The target is a CMP/dCMP-type deaminase domain-containing protein from the Parcubacteria group.

Target sequence: MEYTNITEEDRELIDAATTVIQKNFLYGKHHVGSAVRSKSGKIYVGVHLESQNIDVCAEHVAMGMVVSNGEREFDSIVAITMWDVPKPTIILPCNTCRELINFYGPETWVILEINGGPKKCKAKDLITLA

Starting minibinder sequence: SIEAVKQAVRDLIAAVERGDKEARYDARYALMREMEAAGLDDDSASVRELRLAANSLQGHGSRDDLLFESRLLLRALDEYERRLNQ

Co-folded model of the target and the binder:
Amino acid sequence: MEYTNITEEDRELIDAATTVIQKNFLYGKHHVGSAVRSKSGKIYVGVHLESQNIDVCAEHVAMGMVVSNGEREFDSIVAITMWDVPKPTIILPCNTCRELINFYGPETWVILEINGGPKKCKAKDLITLA
Amino acid sequence: SIEAVKQAVRDLIAAVERGDKEARYDARYALMREMEAAGLDDDSASVRELRLAANSLQGHGSRDDLLFESRLLLRALDEYERRLNQ
Repeated sequence: MEYTNITEEDRELIDAATTVIQKNFLYGKHHVGSAVRSKSGKIYVGVHLESQNIDVCAEHVAMGMVVSNGEREFDSIVAITMWDVPKPTIILPCNTCRELINFYGPETWVILEINGGPKKCKAKDLITLA
Repeated sequence: SIEAVKQAVRDLIAAVERGDKEARYDARYALMREMEAAGLDDDSASVRELRLAANSLQGHGSRDDLLFESRLLLRALDEYERRLNQ
């Protein structure tokens, strides 16, 4: 898998995801924030919703905001967890989120963490991890 | 150790299966701790993929997604161990 260095625009996206979860973190209910940049350049955010047996991924919420605002094309996405970590931490989207991102935009950049630093790769390259 | 990582994954699976939310959180934290302690420090593609798989299990996903990802990670760890014994 090939990884690309992030840009200053990607740092802005990480900051947006970090901010939304810092403001809305609640143990047992809201642990993850996500930010999506659409092809128009606008940033949309989402927060994870958790119940006993059902979680709504922050990525799904953020992607839904893109579509709810009349856009269909995605440029980049990142997710940040604050659950039981010493600091806000980039996480790889789960299997369902990877499928959704790839279906709507295989060329969408997914920001992830490699060797303690942020990198990015395209959604189409994240389909299989085993 | 790799075995400690595998045990954390098994604990996560068990916690998800019985609906024990606190045990689920404990097992995910232990998984990340044991990944660091296992000494998988090299930059190889296989180690990076293992770390990404473990990272993906933090903090979200449906019950079915957590079980799916956990079983995939367990298989990847088994395969990694087999390669080390060659």

Every structure and every judgment of binding here comes from computation, not experiment.

The first variant puts lysine in place of the binder's Arg28, proline in place of Leu52 and lysine in place of Gly59. On the target, Arg28 rests against Trp83, Leu52 meets Leu112 and Ile114, and Gly59 grazes Val32. The combination is predicted to be strongly deleterious. No reliable binding pose emerges, so contacts cannot explain the result, though proline may disrupt the binder's helix 3. The starting design remains the running best.

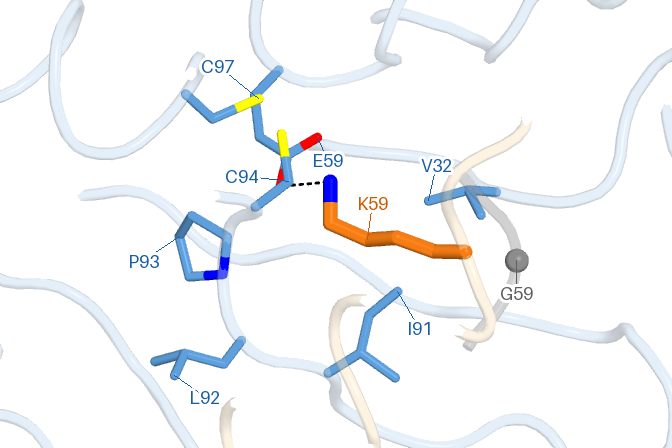
Lysine (orange) in place of Gly59 (gray), with target residues including Val32, Ile91 and Cys94 in blue. Here and below, any dashes link polar atoms that lie close in one sampled model; the discussion ignores those that don't recur across predictions.

The next variant has arginine in place of Tyr29, asparagine in place of Glu49 and asparagine in place of His60. The original residues touch the target's Asp84, Leu129 (faintly) and His48, respectively. Predicted affinity increases sharply. Arg29 forms a salt bridge with target Asp84 and lies against Trp83, Asn49 settles against target Leu129, and Asn60 hydrogen-bonds to target His48. Better polar pairing probably helps, though no single substitution can take the credit. All three enter the running best.

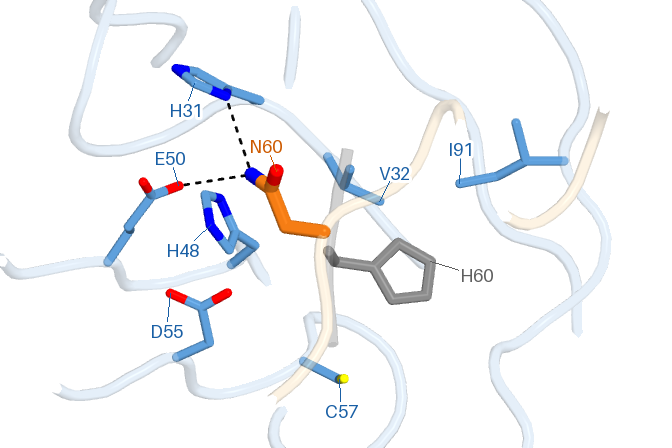
Asparagine in place of His60, with target His31, His48 and Asp55.

Aspartate in place of Asn60 comes with proline in place of Ser62 and serine in place of Asp65. Asn60 and Asp65 hydrogen-bond to the target's His48 and Thr96, respectively, while Ser62 skims its Asp55. The set is computed to be favorable. Asp60 contacts target His31 and His48, hydrogen-bonding to the former, which may offset its closeness to the target's acidic Glu50. Pro62 makes only glancing contacts, and Ser65 meets target Cys94 and hydrogen-bonds to Asn95. These substitutions are carried forward together.

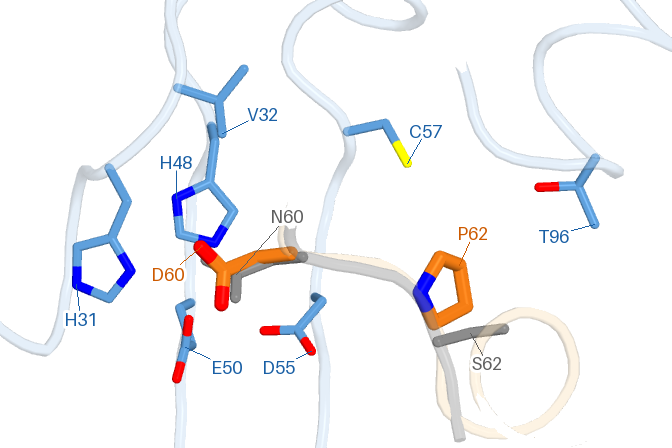
Aspartate in place of Asn60 and proline in place of Ser62, with target His31, His48 and Thr96.

Glutamate is then tried in place of Ser65, the new neighbor of target Cys94 and Asn95. The predicted effect is strongly negative. Glu65 touches both residues and also the target's Thr96, trading the hydrogen bond to Asn95 for one to the Thr96 backbone. The contacts alone do not explain the decline, but burying a long, charged side chain here may cost more than it returns.

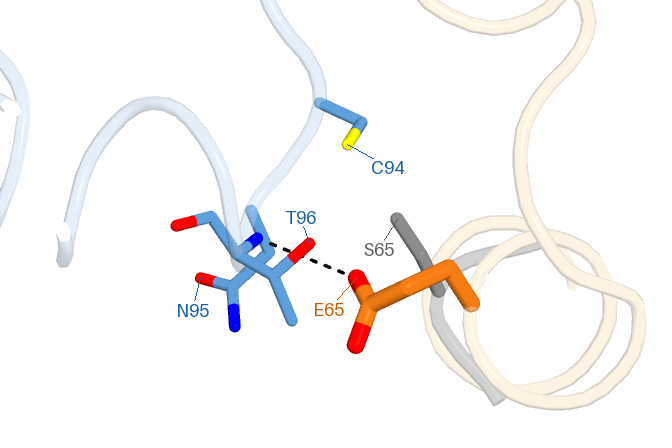
Glutamate in place of Ser65, with target Cys94, Asn95 and Thr96.

Another variant carries tryptophan in place of Tyr25, methionine in place of Arg29 and histidine in place of Phe68. Tyr25 nestles among the target's Tyr27, His31 and Trp83 and hydrogen-bonds to its Glu50; Arg29 pairs with target Asp84, and Phe68 covers target Asn95. Predicted affinity decreases. Trp25 loses Tyr27 and Glu50, Met29 finds no lasting partner, and His68 hardly reaches Asn95. Losing the tyrosine hydroxyl and the arginine charge plausibly contributes.

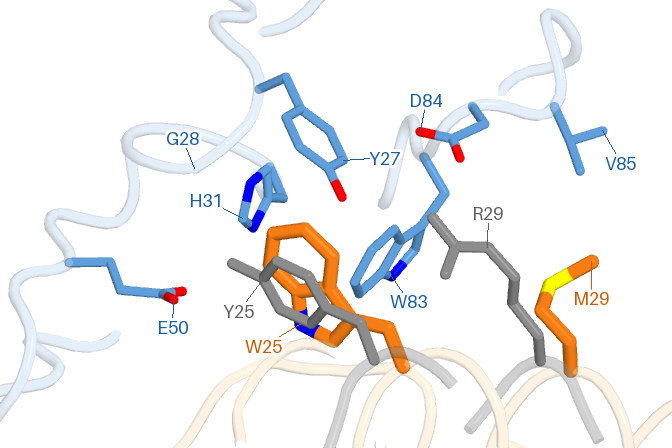
Tryptophan in place of Tyr25 and methionine in place of Arg29, with target Glu50, Trp83 and Asp84.

Proline in place of Arg29 alters a residue that hydrogen-bonds to target Tyr27 besides engaging Trp83 and Asp84. This is expected to reduce affinity. Pro29 still touches Asp84, but the salt bridge and the other contacts vanish. Proline also lacks the backbone hydrogen that helices rely on, so strain in helix 2 may compound the lost charge.

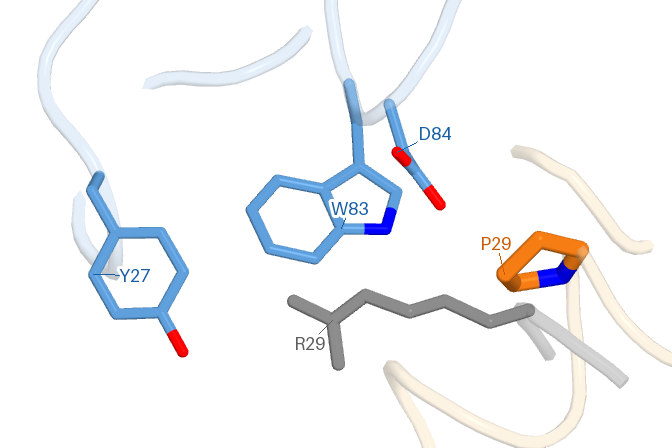
Proline in place of Arg29, with target Tyr27, Trp83 and Asp84.

Next come histidine in place of Asp43, histidine in place of Asp60 and asparagine in place of Phe68. On the target, Asp43 brushes Asn115, Asp60 hydrogen-bonds to His31, and Phe68 leans on Asn95. The variant is computed to be highly unfavorable. His43 has no stable contact, His60 retains only target His48, and Asn68 scarcely meets Asn95. The binder's Ser56 also loses its bond to the backbone of target Leu92, so the damage may be spread over several sites.

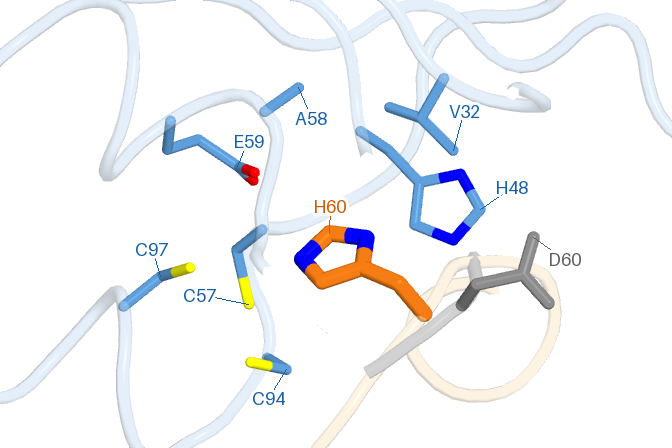
Histidine in place of Asp60, with target Val32, His48 and Cys57.

Arginine in place of Leu52 is combined with leucine in place of Phe68 and phenylalanine in place of Glu69. Leu52 currently sits against target Met1 and Leu112, Phe68 and Glu69 both engage target Asn95, and Glu69 forms a salt bridge with target Arg98. Predicted affinity decreases steeply. The binder cannot be placed with confidence, leaving the cause uncertain. Bringing a charge into a hydrophobic patch and removing a charge pair could both be costly.

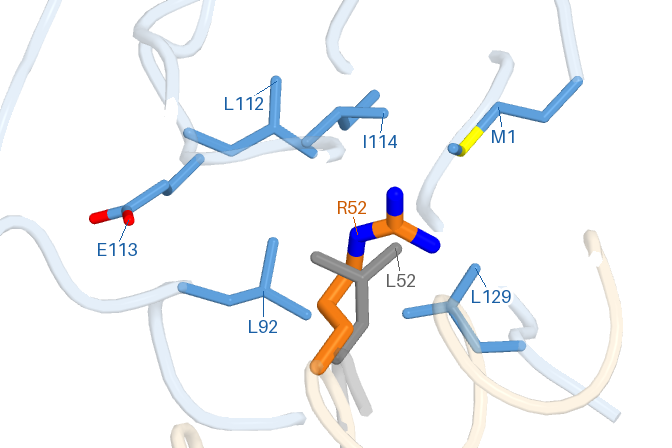
Arginine in place of Leu52, overlaid on the earlier design's pose, with target Met1, Leu112 and Ile114.

The following variant has phenylalanine in place of Tyr25, glutamate in place of Arg29 and leucine in place of Phe68, whose target partners include Glu50, Asp84 and Asn95, respectively. It is predicted to be markedly deleterious. Phe25 keeps only target Trp83, Glu29 brings a negative charge close to Asp84, and Leu68 makes little contact with Asn95. Turning an attraction into a repulsion is a likely liability, as is removing the hydroxyl that bonds to Glu50.

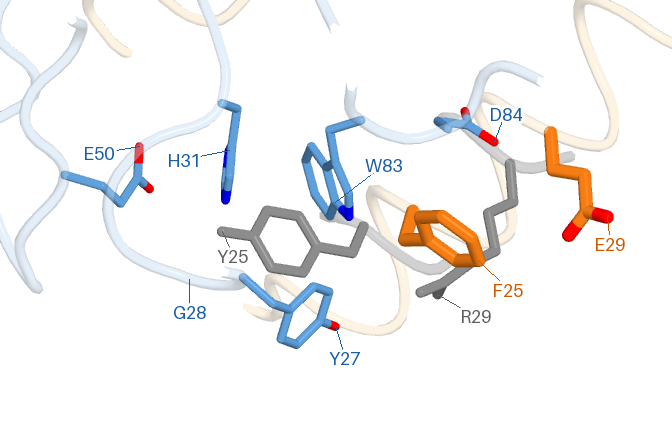
Phenylalanine in place of Tyr25 and glutamate in place of Arg29, with target Glu50, Trp83 and Asp84.

Asparagine in place of Lys21 is tested alone. The lysine forms a salt bridge with target Glu50 and hydrogen-bonds to the backbone of target Gly28. The predicted effect is negative. Asn21 hydrogen-bonds to the target's Glu50 and Ser51 backbone, but these neutral interactions apparently do not make up for a positive charge beside an acidic residue.

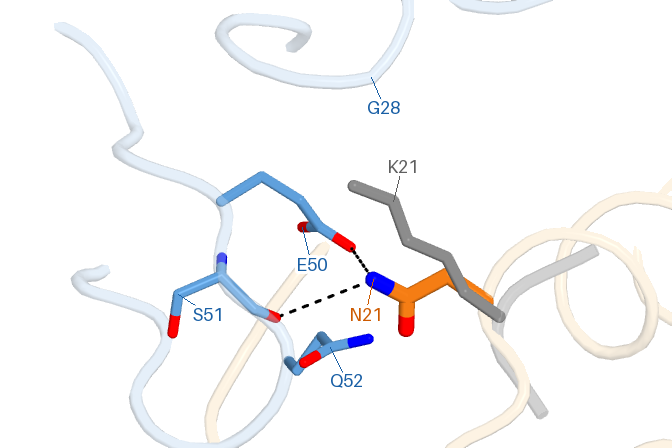
Asparagine in place of Lys21, with target Gly28, Glu50 and Ser51.

Leucine in place of Lys21 arrives with phenylalanine in place of Tyr25 and alanine in place of Glu69. Lys21 and Tyr25 share target Glu50 as a partner, and Glu69 pairs with target Arg98. Together the substitutions are expected to reduce affinity greatly. There is no trustworthy pose to inspect, but each removes a polar group, plausibly loosening the hold of helices 2 and 4 at once.

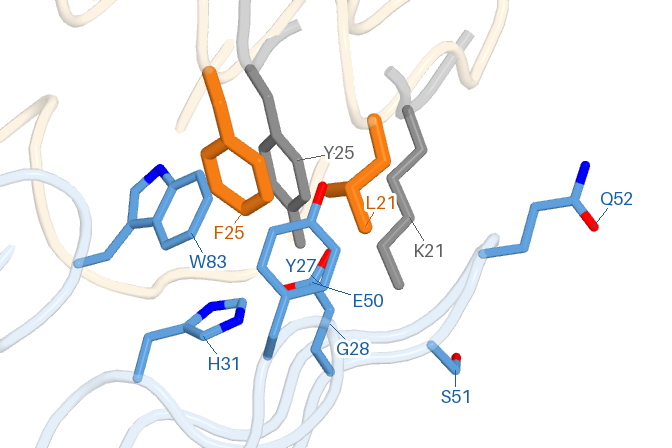
Phenylalanine in place of Tyr25 and leucine in place of Lys21, with target Tyr27, Glu50 and Trp83.

A further variant places glutamate in place of Tyr25, leucine in place of Met32 and glutamate in place of Asp60. Tyr25 and Asp60 both touch target His31 and lie near target Glu50, whereas Met32 has no consistent target contact. The result is computed to be very unfavorable. The modelled complex is too uncertain to show why, although exchanging an aromatic ring for an acid beside Glu50 is a reasonable suspect.

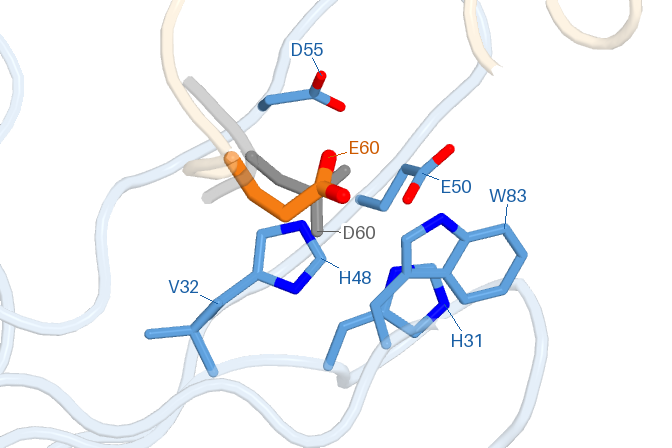
Glutamate in place of Asp60, with target His31, His48 and Glu50.

Aspartate in place of Glu69 shortens the side chain that pairs with target Arg98 and hydrogen-bonds to the backbone of target Asn95. This is predicted to be beneficial. Asp69 preserves both interactions and now fits against Asn95. Nearby, the binder's Ser65 exchanges its bond to the Asn95 side chain for bonds to the target backbone at Asn95 and Thr96. The shorter acid may let helix 4 sit more snugly, and it joins the running best.

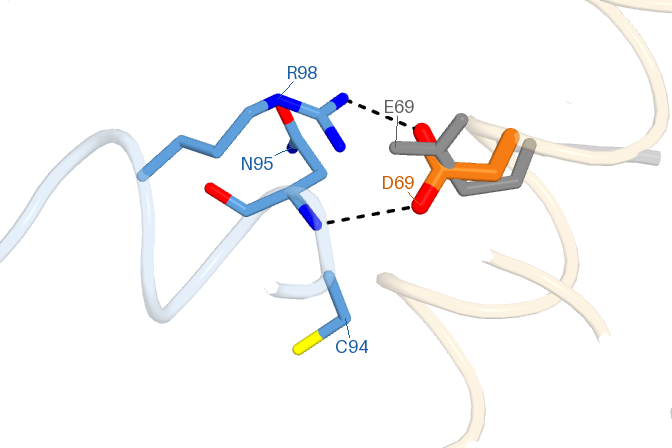
Aspartate in place of Glu69, with target Cys94, Asn95 and Arg98.

Onto this design go leucine in place of Ser56, histidine in place of Gly61 and tyrosine in place of Ser65. Ser56 hydrogen-bonds to the target backbone at Leu92 and Pro93, Ser65 does so at Asn95 and Thr96, and Gly61 grazes target Asp55 and Cys57. Predicted affinity decreases substantially. Leu56 and His61 touch target Cys94, and Tyr65 lies on Asn95 and Thr96, but the serines' hydrogen bonds are gone. This stretch of target backbone seems better served by small polar groups than by bulk.

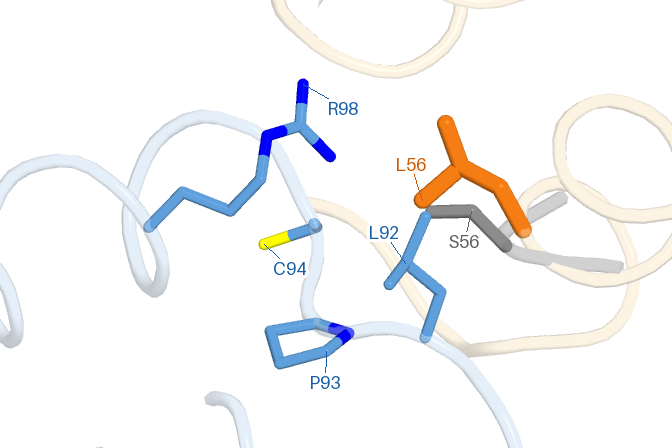
Leucine in place of Ser56, with target Leu92, Pro93 and Cys94.

Serine in place of Gly19 accompanies leucine in place of Tyr25 and tyrosine in place of Asp60. On the target, Gly19 skims Gln52, while Tyr25 hydrogen-bonds to Glu50 and Asp60 to His31. The variant is computed to be unfavorable. Ser19 makes no lasting contact, Leu25 meets target Trp83 and Asp84, and Tyr60 spreads over target His31, His48, Glu50 and Trp83. Both hydrogen bonds disappear, as does the salt bridge from binder Arg24 to Glu50. These losses may outweigh the broader packing and a new salt bridge from binder Arg28 to Asp84.

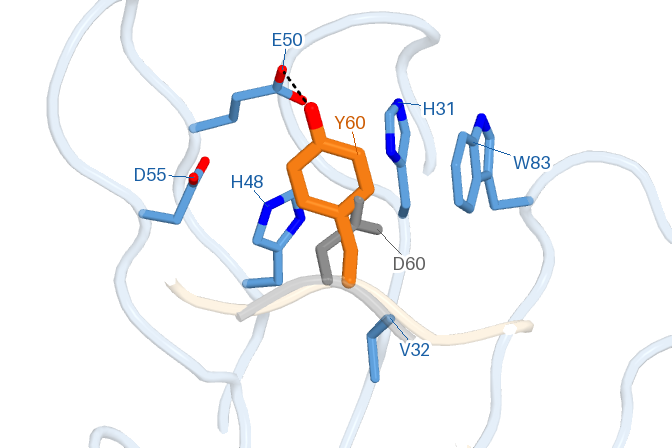
Tyrosine in place of Asp60, with target His31, His48, Glu50 and Trp83.

Methionine in place of Lys21 revisits the partner of the target's Glu50 and Gly28. The substitution is predicted to be deleterious. Met21 still lies along Glu50 but offers neither the salt bridge nor the backbone hydrogen bond. Since methionine roughly matches lysine in shape, this result and the earlier asparagine both suggest that the charged tip matters.

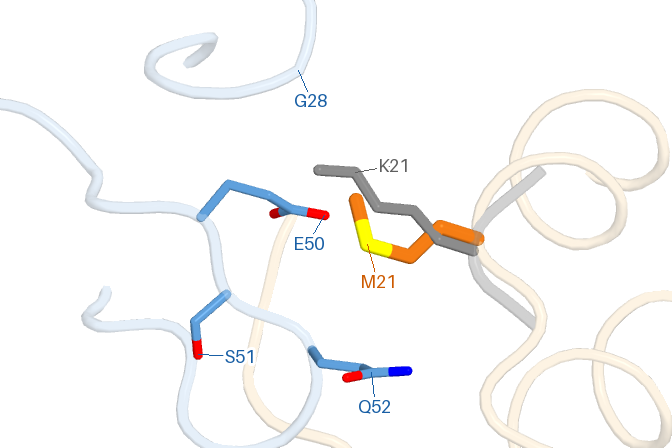
Methionine in place of Lys21, with target Gly28 and Glu50.

Another combination is methionine in place of Gly19, lysine in place of Tyr25 and asparagine in place of Leu52. Gly19 lies at the edge of target Gln52, Tyr25 among the target's Tyr27, His31 and Trp83, and Leu52 against its Met1 and Leu112. The predicted effect is large and negative. Met19 only brushes target Asn53, Lys25 gains a salt bridge with target Glu50 but loses His31, and Asn52 keeps just faint contacts. The new charge pair probably cannot repay the lost aromatic and hydrophobic packing.

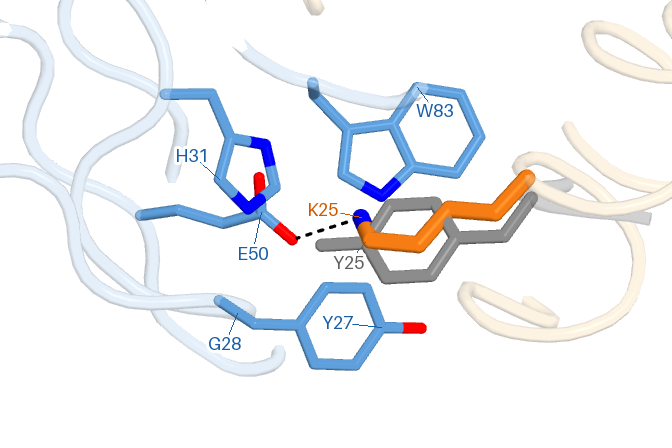
Lysine in place of Tyr25, with target Tyr27, His31, Glu50 and Trp83.

Phenylalanine in place of Arg28 changes a side chain that rests on target Trp83. It is expected to reduce affinity sharply. Phe28 touches Trp83 too, so the local contact does not explain the outcome. Elsewhere, the binder's Lys21, Arg24 and Tyr25 lose interactions with target Gly28, Glu50 and His31, respectively, while Lys21 picks up target Ser51 and Asp55. The ring may nudge helix 2 into a poorer position.

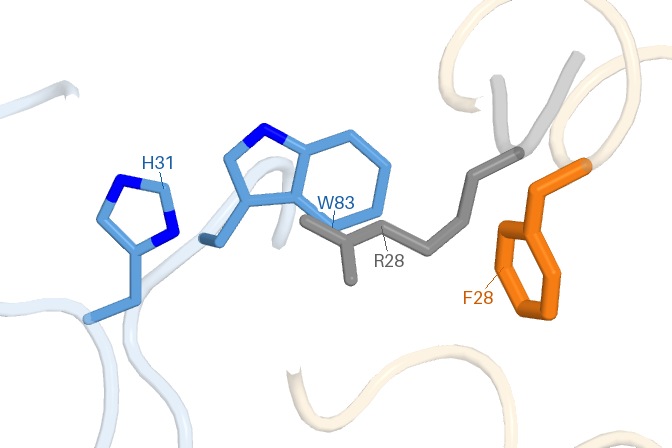
Phenylalanine in place of Arg28, with target His31 and Trp83.

The best design overall carries Arg29, Asn49, Asp60, Pro62, Ser65 and Asp69, and its predicted affinity is far above that of the start.

Final sequence: SIEAVKQAVRDLIAAVERGDKEARYDARRALMREMEAAGLDDDSASVRNLRLAANSLQGDGPRDSLLFDSRLLLRALDEYERRLNQ

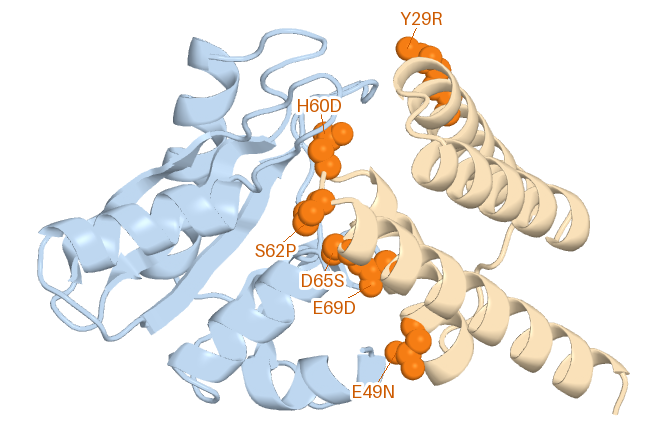
The whole final complex, with the target pale blue, the binder pale orange and side chains that differ from the start as orange spheres.

The predictions favor a binder whose helix 2 meets the target's acids with positive charges: Lys21 and Arg24 at target Glu50, Arg24 also at target Asp55, and Arg29 at target Asp84. Arginine is preferred to phenylalanine at binder position 28. Tyrosine appears to suit position 25, supplying a ring for the target's Tyr27, His31 and Trp83 and a hydroxyl for its Glu50, although it is never substituted alone.

On helix 3, the favored design keeps hydrophobic Leu52 against target Met1 and Leu112, while Asn55 and Ser56 hydrogen-bond to the target backbone between Ile90 and Pro93. In the binder's following loop, Asp60 engages target His31 and His48. On helix 4, the predictions favor a small serine at position 65 and a short acid at 69, facing the target's Asn95, Thr96 and Arg98, with the binder's Phe68 retained against Asn95.

They disfavor proline within the contacting helices, loss of the positive charges on helix 2, acids at binder positions 25 and 29, and bulky residues where serines bond to the target backbone. Against this target, extra contact is not expected to help when it comes at the cost of well-matched charges and hydrogen bonds.